# A nanobody against a helix-turn-helix protein

One aspartate catches the eye at this site. It sits in a loop between a second aspartate and a cysteine, with a helix on one side and a largely hydrophobic set of strands on the other. It belongs to our target, an HTH DNA-binding domain-containing protein, shown here as what may be a single domain. Our binder is a nanobody.

The target sequence: MTNNNADNFYIERAKWLDYVHARRDFTHAEFRVAYFIVSKINPTDDCMWYSVKRIAKETPASLATVEKTIAKLDACRLILIGKRKIGRQTLDTYAFRMPLDAEDQAFKAEKKKRKKTGGRKRRVSKSEIRRVSKNET

The starting nanobody: QVKLEESGGGLVQAGRSLRLSCAASEHLSSFNFMGWFRQAPGKERESVAVISRNEYVISYADSVKGRFTISRDNAKKTLYLQMNSLKPEDTAVYYCAASRSSGKRFDSWGQGTQVTVSS

Predicted structure:
Amino acid sequence: MTNNNADNFYIERAKWLDYVHARRDFTHAEFRVAYFIVSKINPTDDCMWYSVKRIAKETPASLATVEKTIAKLDACRLILIGKRKIGRQTLDTYAFRMPLDAEDQAFKAEKKKRKKTGGRKRRVSKSEIRRVSKNET
Amino acid sequence: QVKLEESGGGLVQAGRSLRLSCAASEHLSSFNFMGWFRQAPGKERESVAVISRNEYVISYADSVKGRFTISRDNAKKTLYLQMNSLKPEDTAVYYCAASRSSGKRFDSWGQGTQVTVSS
């Protein structure tokens, strides 16, 4: 079977956007920043490297909001932040990433616990963390 | 199905270095991403380092930045993890993984190699 990476790329990007859109812990501005970042990723490079300043210029978000959003996406395991040298400069690169199943399950479990406790934040204990399933199927 | 086989694990004193290797059964260009993951006893598997096919994305977990280096050798079909300044907290089974998709869904995994760092 021949490689159709471009088609898979757009399907995966759409799944990523749906996932981020469904999360209630991103503000409208943060989602527009997330959208902009992945909209600039193409299947050939599989990342983008716009400066934070340029991202802020292209979105309704302040520089501080862009920086916070990028850190938040990274903490949620939704982007990979790398570095690439271009000429004499080292630039941050951004690629989109879906969380591992265990990471996603931990997020969903924490969300359910917050709803049950009326929104009170609770630390996740080791006994509440789900084991990552190996992909043997 | 691709085979990924890790080697280079073992017991090492804190502060020392170790190099992990992952031999692939096909050319590394077949994967959009490859990476190293680890799982300590009683913990969830976590990403350690990821590298894209074109190497434009090279990403590290915060806990290993500046100490670990991911690299690859296409001619040898081998992915490497150079682990310097090892700490007891780095003790885990280390897995090589690969993804054919841009969504970074890692669907090919090695069996793992144990790294134990003694104080």

Every structure and outcome here is a model's prediction, and experiments might tell a different story. Residues are numbered sequentially along each chain, with no antibody scheme.

At the outset, the nanobody's CDR1 meets the target's Asp46, our aspartate, along with Leu80. CDR2 lies across the acidic loop and the strands, while CDR3 reaches from the target's helix at Phe9 and Glu12 over to Met98. Each step makes one or two substitutions in the template, meaning the best design so far, and is judged against it.

## Near the start of the target chain

We begin with R53Y, in CDR2, and predicted affinity falls. The binder's Arg53 only grazes the target's Asn5, yet with tyrosine there the complex can no longer be modelled reliably. So faint a contact does not explain the loss. Perhaps a flexible, positive side chain suits the neighbourhood of the acidic loop better than a rigid ring.

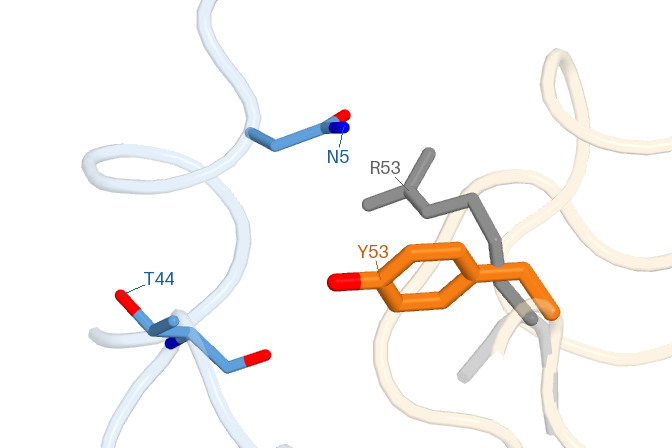
R53Y is laid onto the template's pose near the target's Asn5 and Thr44, with the old side chain in gray, the new one in orange and target residues in blue. The close-ups each come from a single predicted structure, whose polar contacts are dashed; a bond that most other predictions lack is treated as absent in the text.

Next comes S102N, in CDR3, which is predicted to diminish binding. The binder's Ser102 rests against the target's Phe9 and hydrogen-bonds to Asp46. The asparagine variant has no trustworthy placement, so we cannot read its contacts. Its short amide may disturb the serine's hydrogen bond without reaching far enough to find other partners.

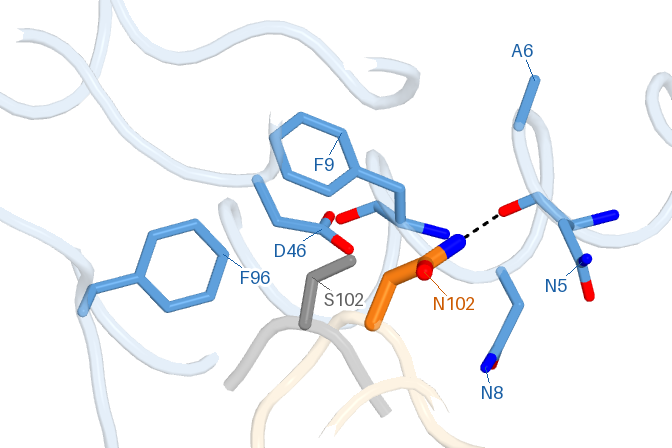
S102N is shown with the target's Asn5, Phe9, Asp46 and their neighbours.

Step three pairs R53Y with S59A, also in CDR2, and the modelled interface deteriorates. The binder's Ser59 touches the target's Leu80 and hydrogen-bonds to the backbone of Ile81, using a hydroxyl that alanine lacks. The binding arrangement is again uncertain. Since R53Y does harm by itself, we cannot say what S59A adds.

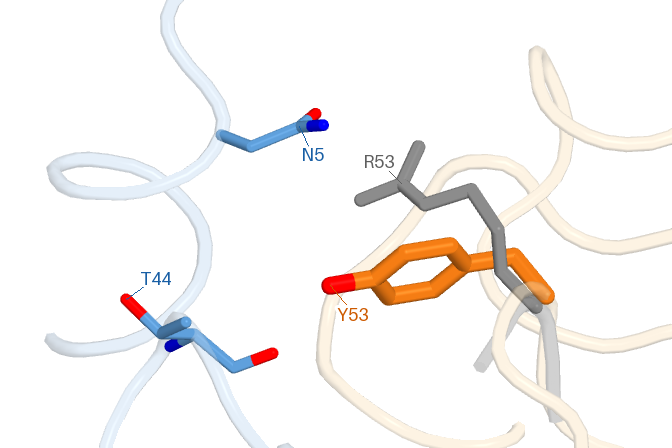
R53Y, from the double variant, is laid onto the template's pose beside the target's Asn5 and Thr44.

## The acidic loop and the strands

Y56D, in CDR2, is predicted to be damaging. The binder's Tyr56 lies against the target's Asp45, Cys47 and Arg84, hydrogen-bonds to Arg84, and uses its backbone to bond with Thr93. An aspartate might in principle pair with Arg84, but no dependable complex emerges. The likely costs are the loss of a broad ring and a new negative charge beside the target's Asp45.

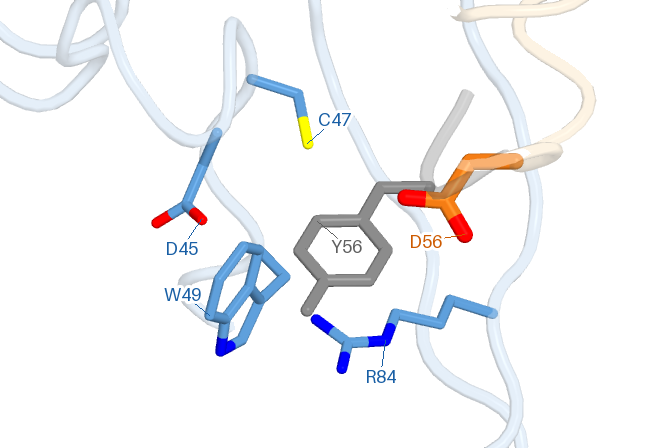
Y56D is laid onto the template's pose among the target's Asp45, Cys47, Trp49 and Arg84.

With F33R, in CDR1, predicted affinity falls. The binder's Phe33 bridges the target's Asp46 and Leu80. Arginine offers a charge to complement the aspartate, but the variant cannot be positioned with any certainty. A charged group is probably a poor partner for the leucine side of this spot.

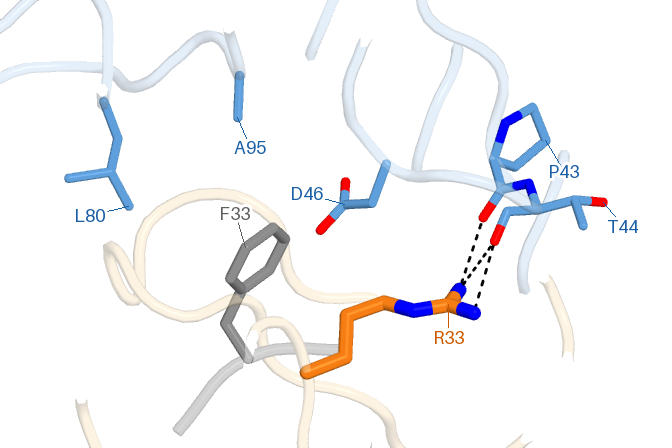
F33R is shown with nearby target residues, including Asp46, Leu80 and Ala95.

Now take S59V on its own: it is predicted to diminish binding. Valine could offer the target's Leu80 more hydrophobic surface, but it cannot make the serine's hydrogen bond to the Ile81 backbone. With no reliable structure we can only infer that the hydroxyl, the small size, or both matter here. The starting nanobody remains the template.

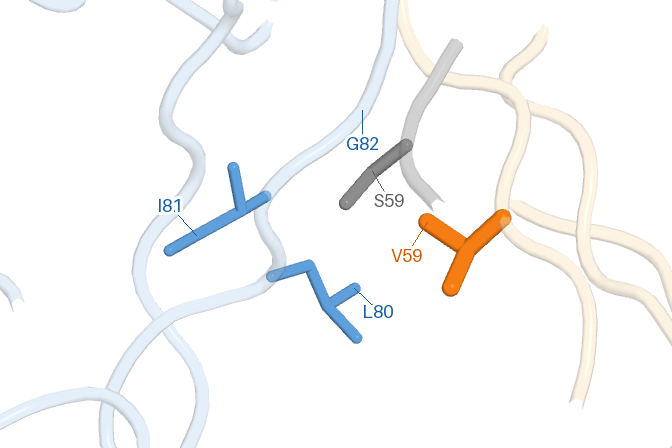
S59V is shown beside the target's Leu80, Ile81 and Gly82.

## Between the helix and the loop

Step seven combines S102W and K104A in CDR3, and predicted affinity rises sharply. Where the binder's serine reached the target's Phe9 and Asp46, Trp102 also spreads over Asn8 and Pro43 and hydrogen-bonds to the backbone of Asn5. The binder's Ala104 keeps a contact with the target's Arg97, giving up the lysine's contact with Leu80 and its hydrogen bond to the Phe96 backbone. The binder's Phe33 also picks up the target's Ala95.

The indole plausibly fills the space between helix and loop, and removing lysine may ease repulsion from Arg97. Because the substitutions arrive together, neither can claim the credit alone. Both go into the new template.

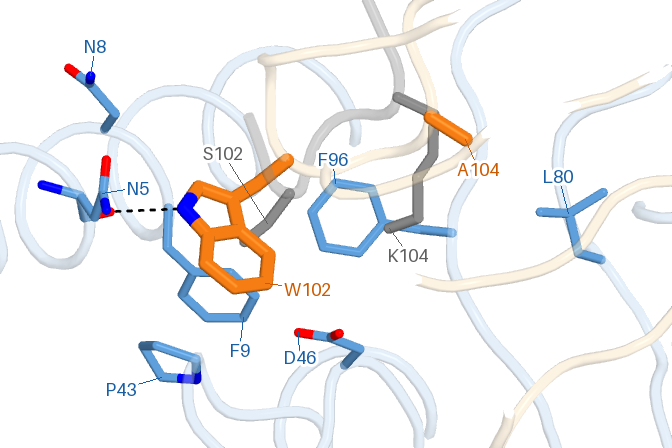
S102W and K104A are shown with target residues including Asn8, Phe9, Pro43, Asp46, Leu80 and Phe96.

We turn to R53P, in CDR2, and the modelled interface deteriorates. In this template the binder's Arg53 brushes the target's Pro43 and Asp46, whereas proline keeps only a faint touch on Asp46. That small difference says little. Proline may constrain the CDR2 backbone, and, like tyrosine before it, removes a positive charge near the acidic loop.

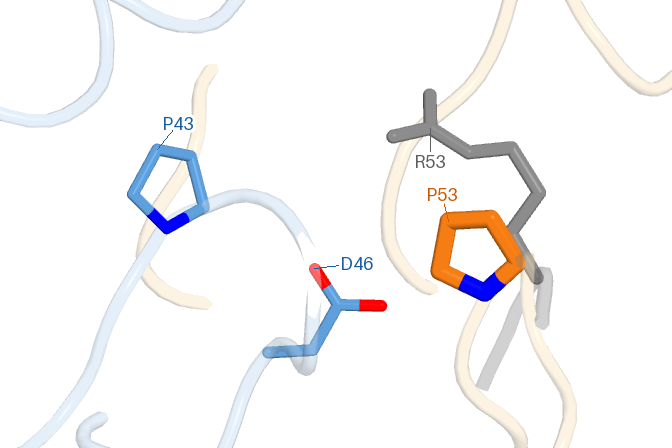
R53P is shown next to the target's Pro43 and Asp46.

Y56H is predicted to be tolerated, with binding about unchanged. The binder's histidine still lies against the target's Arg84, hydrogen-bonds to it, and preserves the backbone bond to Thr93. It trades the tyrosine's packing against Asp45 and Cys47 for a hydrogen bond to the Asp45 backbone. A smaller ring apparently serves about as well, and the template keeps Tyr56.

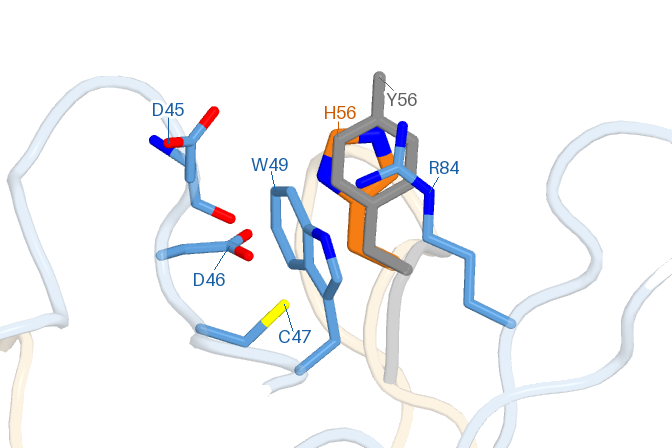
Y56H is shown with the target's Asp45, Asp46, Cys47, Trp49 and Arg84.

The next substitution, W102Q, is predicted to boost binding. The binder's glutamine lets go of the target's Asn8 and loses the hydrogen bond to Asn5, but it touches Asn5, Phe9, Pro43 and Asp46 and hydrogen-bonds to the backbones of Phe9 and Pro43. Elsewhere, the binder's Asn32 gains a hydrogen bond to Asp46 and its framework Arg45 meets the target's Leu100, while its Arg105 leaves Met98.

Glutamine is one carbon longer than the asparagine we tried earlier, which suggests that reach matters here, although the backgrounds differ. Gln102 joins the template.

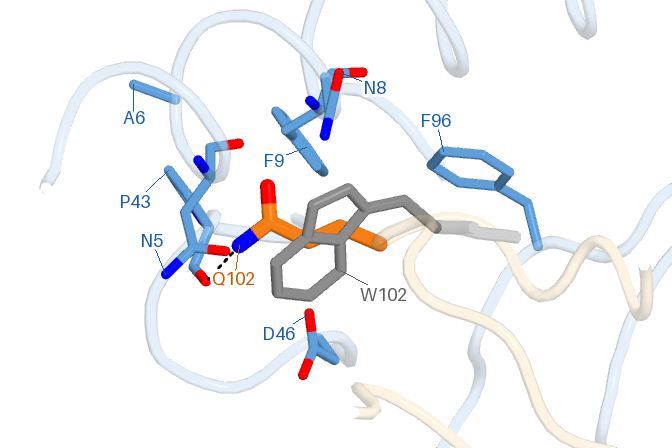
W102Q is shown among target residues including Asn5, Phe9, Pro43 and Asp46.

## The surface around the target's Cys47

V57L, in CDR2, is predicted to be advantageous. In the current template the binder's Val57 touches only the target's Cys47. Leucine extends to Leu80, Gly82, Thr93, Tyr94 and Ala95 as well, apparently filling a shallow hollow on the strands.

The neighbours adjust too. The binder's Ile58 forms a backbone-to-backbone hydrogen bond with the target's Lys83, its Asn54 bonds to Asp45, and its Tyr56 moves from Cys47 to Trp49. The binder's Gln102 loses touch with Asp46. We carry Leu57 forward.

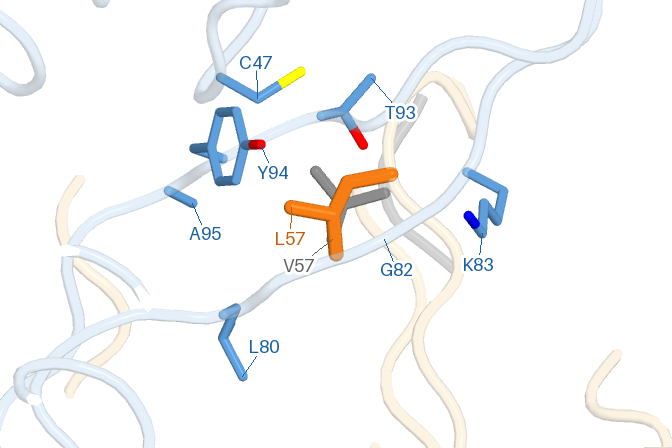
V57L is shown against the target's Cys47, Leu80, Gly82, Thr93, Tyr94 and Ala95.

Step twelve makes L57V and Q102S together, and predicted affinity falls. The binder's Val57 retreats to the target's Cys47 alone, and the hydrogen bonds from Ile58 to Lys83 and from Asn54 to the Asp45 side chain disappear. The binder's Ser102 keeps Phe9 and bonds to Asp46, but no longer reaches Pro43. The previous step suggests that losing leucine accounts for at least part of the decline; the serine's share is unresolved. Leu57 and Gln102 stay.

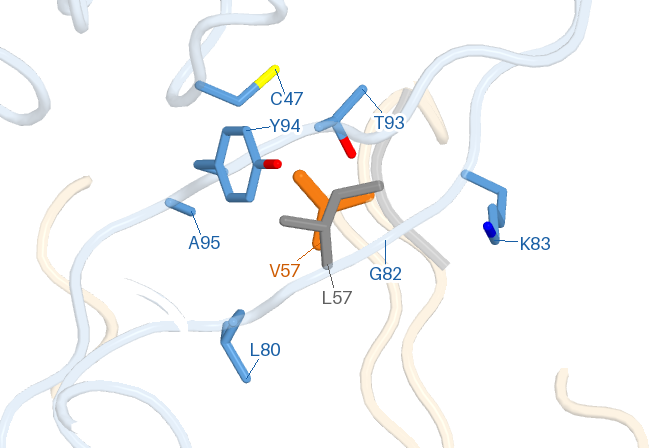
L57V is shown with target residues including Cys47, Leu80, Gly82 and Ala95.

## The charged borders of the site

Here we combine N32Q in CDR1 with R105Y in CDR3, and predicted affinity holds about level. The binder's Gln32 still touches the target's Asp46 but loses the asparagine's hydrogen bond. The binder's Arg105 had a salt bridge to Glu12, though it also sat near the like-charged Lys15. Tyrosine instead lies against the target's Met98, Ala102 and Glu103, bonding to the Ala102 backbone.

The nanobody shifts. Its Arg45 gains salt bridges to the target's Glu103 and Asp104 and a contact with Phe107, while its Ser101 leaves Glu12 and its Trp109 leaves Leu100. Gains and losses seem to cancel, and neither substitution is kept.

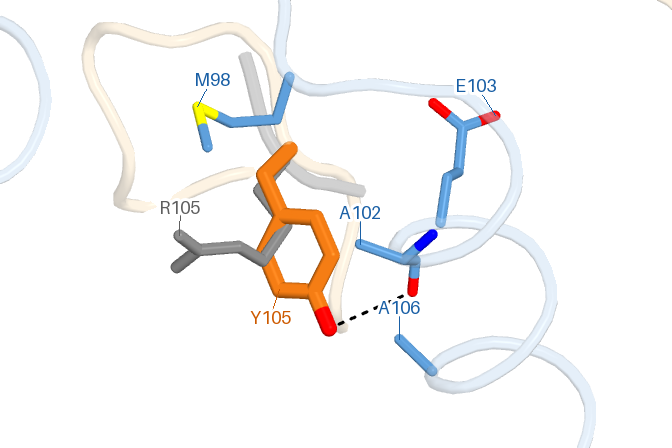
R105Y is shown near the target's Met98, Ala102, Glu103 and Ala106, with the old binder laid onto the new pose.

With Y56F, the modelled interface is essentially as good as before. The binder's phenylalanine keeps the contacts with the target's Asp45, Trp49 and Arg84 and the backbone bond to Thr93, losing just the hydrogen bond to Arg84. Set beside histidine and aspartate, this suggests that the ring matters more than the hydroxyl. The template retains tyrosine.

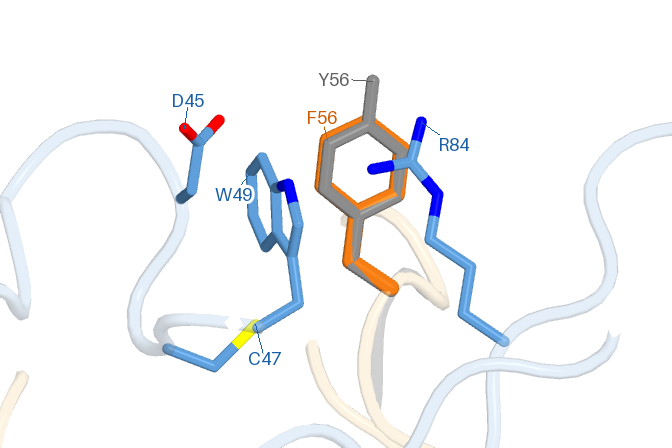
Y56F is shown with the target's Asp45, Cys47, Trp49 and Arg84.

Step fifteen brings N32I together with Q102W, and the pair is predicted to boost binding. The binder's Ile32 rests against the target's Asp46 without the asparagine's hydrogen bond. Its Trp102 keeps the glutamine's contacts with Phe9 and Pro43, including the bond to the Pro43 backbone. It also lies against Asp46, hydrogen-bonds to it, and bonds to Glu12 through its own backbone.

Again the nanobody moves. Its Arg53 now bonds to the target's Pro43 backbone, its Ser101 bonds to Glu12, and its Asn54 switches from the side chain of Asp45 to the backbone. The binder's Phe33 loses Asp46, and its Val50 loses Leu80.

Glutamine outperformed tryptophan earlier, so the preference may depend on context: positions 32 and 57 now differ, and tryptophan sits differently. Ile32 could also be responsible for the gain. Both substitutions are kept.

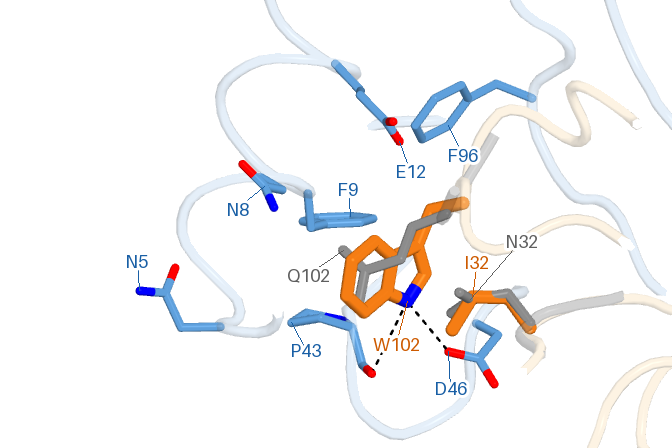
Q102W and N32I are shown with target residues including Phe9, Glu12, Pro43 and Asp46, with the old binder laid onto the new pose.

## What this target asks of a binder

That design is the best overall, carrying N32I, V57L, S102W and K104A. It is predicted to bind far better than the start, and its interface is modelled with confidence.

The final nanobody: QVKLEESGGGLVQAGRSLRLSCAASEHLSSFIFMGWFRQAPGKERESVAVISRNEYLISYADSVKGRFTISRDNAKKTLYLQMNSLKPEDTAVYYCAASRSWGARFDSWGQGTQVTVSS

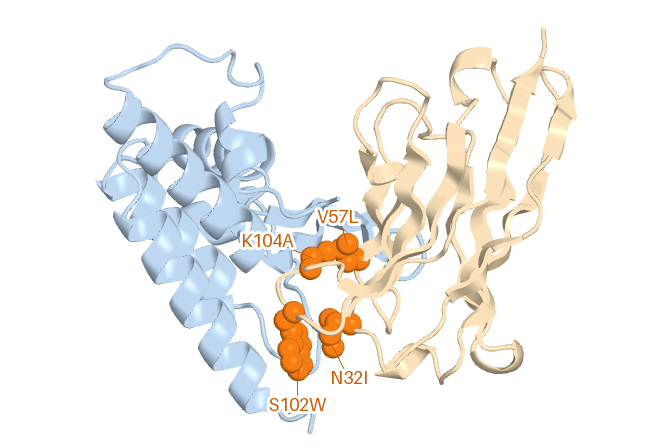
The whole final complex is shown with the target in pale blue, the binder in pale orange and the side chains that differ from the start as orange spheres.

On the strands, the predictions favor hydrophobic coverage: leucine at binder position 57 over the target's Cys47, Leu80 and Ala95, with Phe33 alongside. They favor keeping the binder's Ser59 for the Ile81 backbone, and an aromatic ring at 56 against the target's Arg84, whether tyrosine, phenylalanine or histidine.

Between the helix and the acidic loop, they favor a long side chain at binder position 102 that spans the target's Phe9 and Pro43 and can donate a hydrogen bond. Glutamine and tryptophan both qualify, depending on their company. The binder's Arg53 is worth keeping, and ends up in a salt bridge with the target's Asp46. Ile32 and Ala104 belong to the best design, but each is supported only as half of a pair.

The predictions argue against tyrosine or proline at binder position 53, arginine at 33, aspartate at 56, valine at 59 and asparagine at 102. Above all, they favor side chains that fit the local shape, and they warn against giving up a well-seated ring merely to put an opposite charge near the target.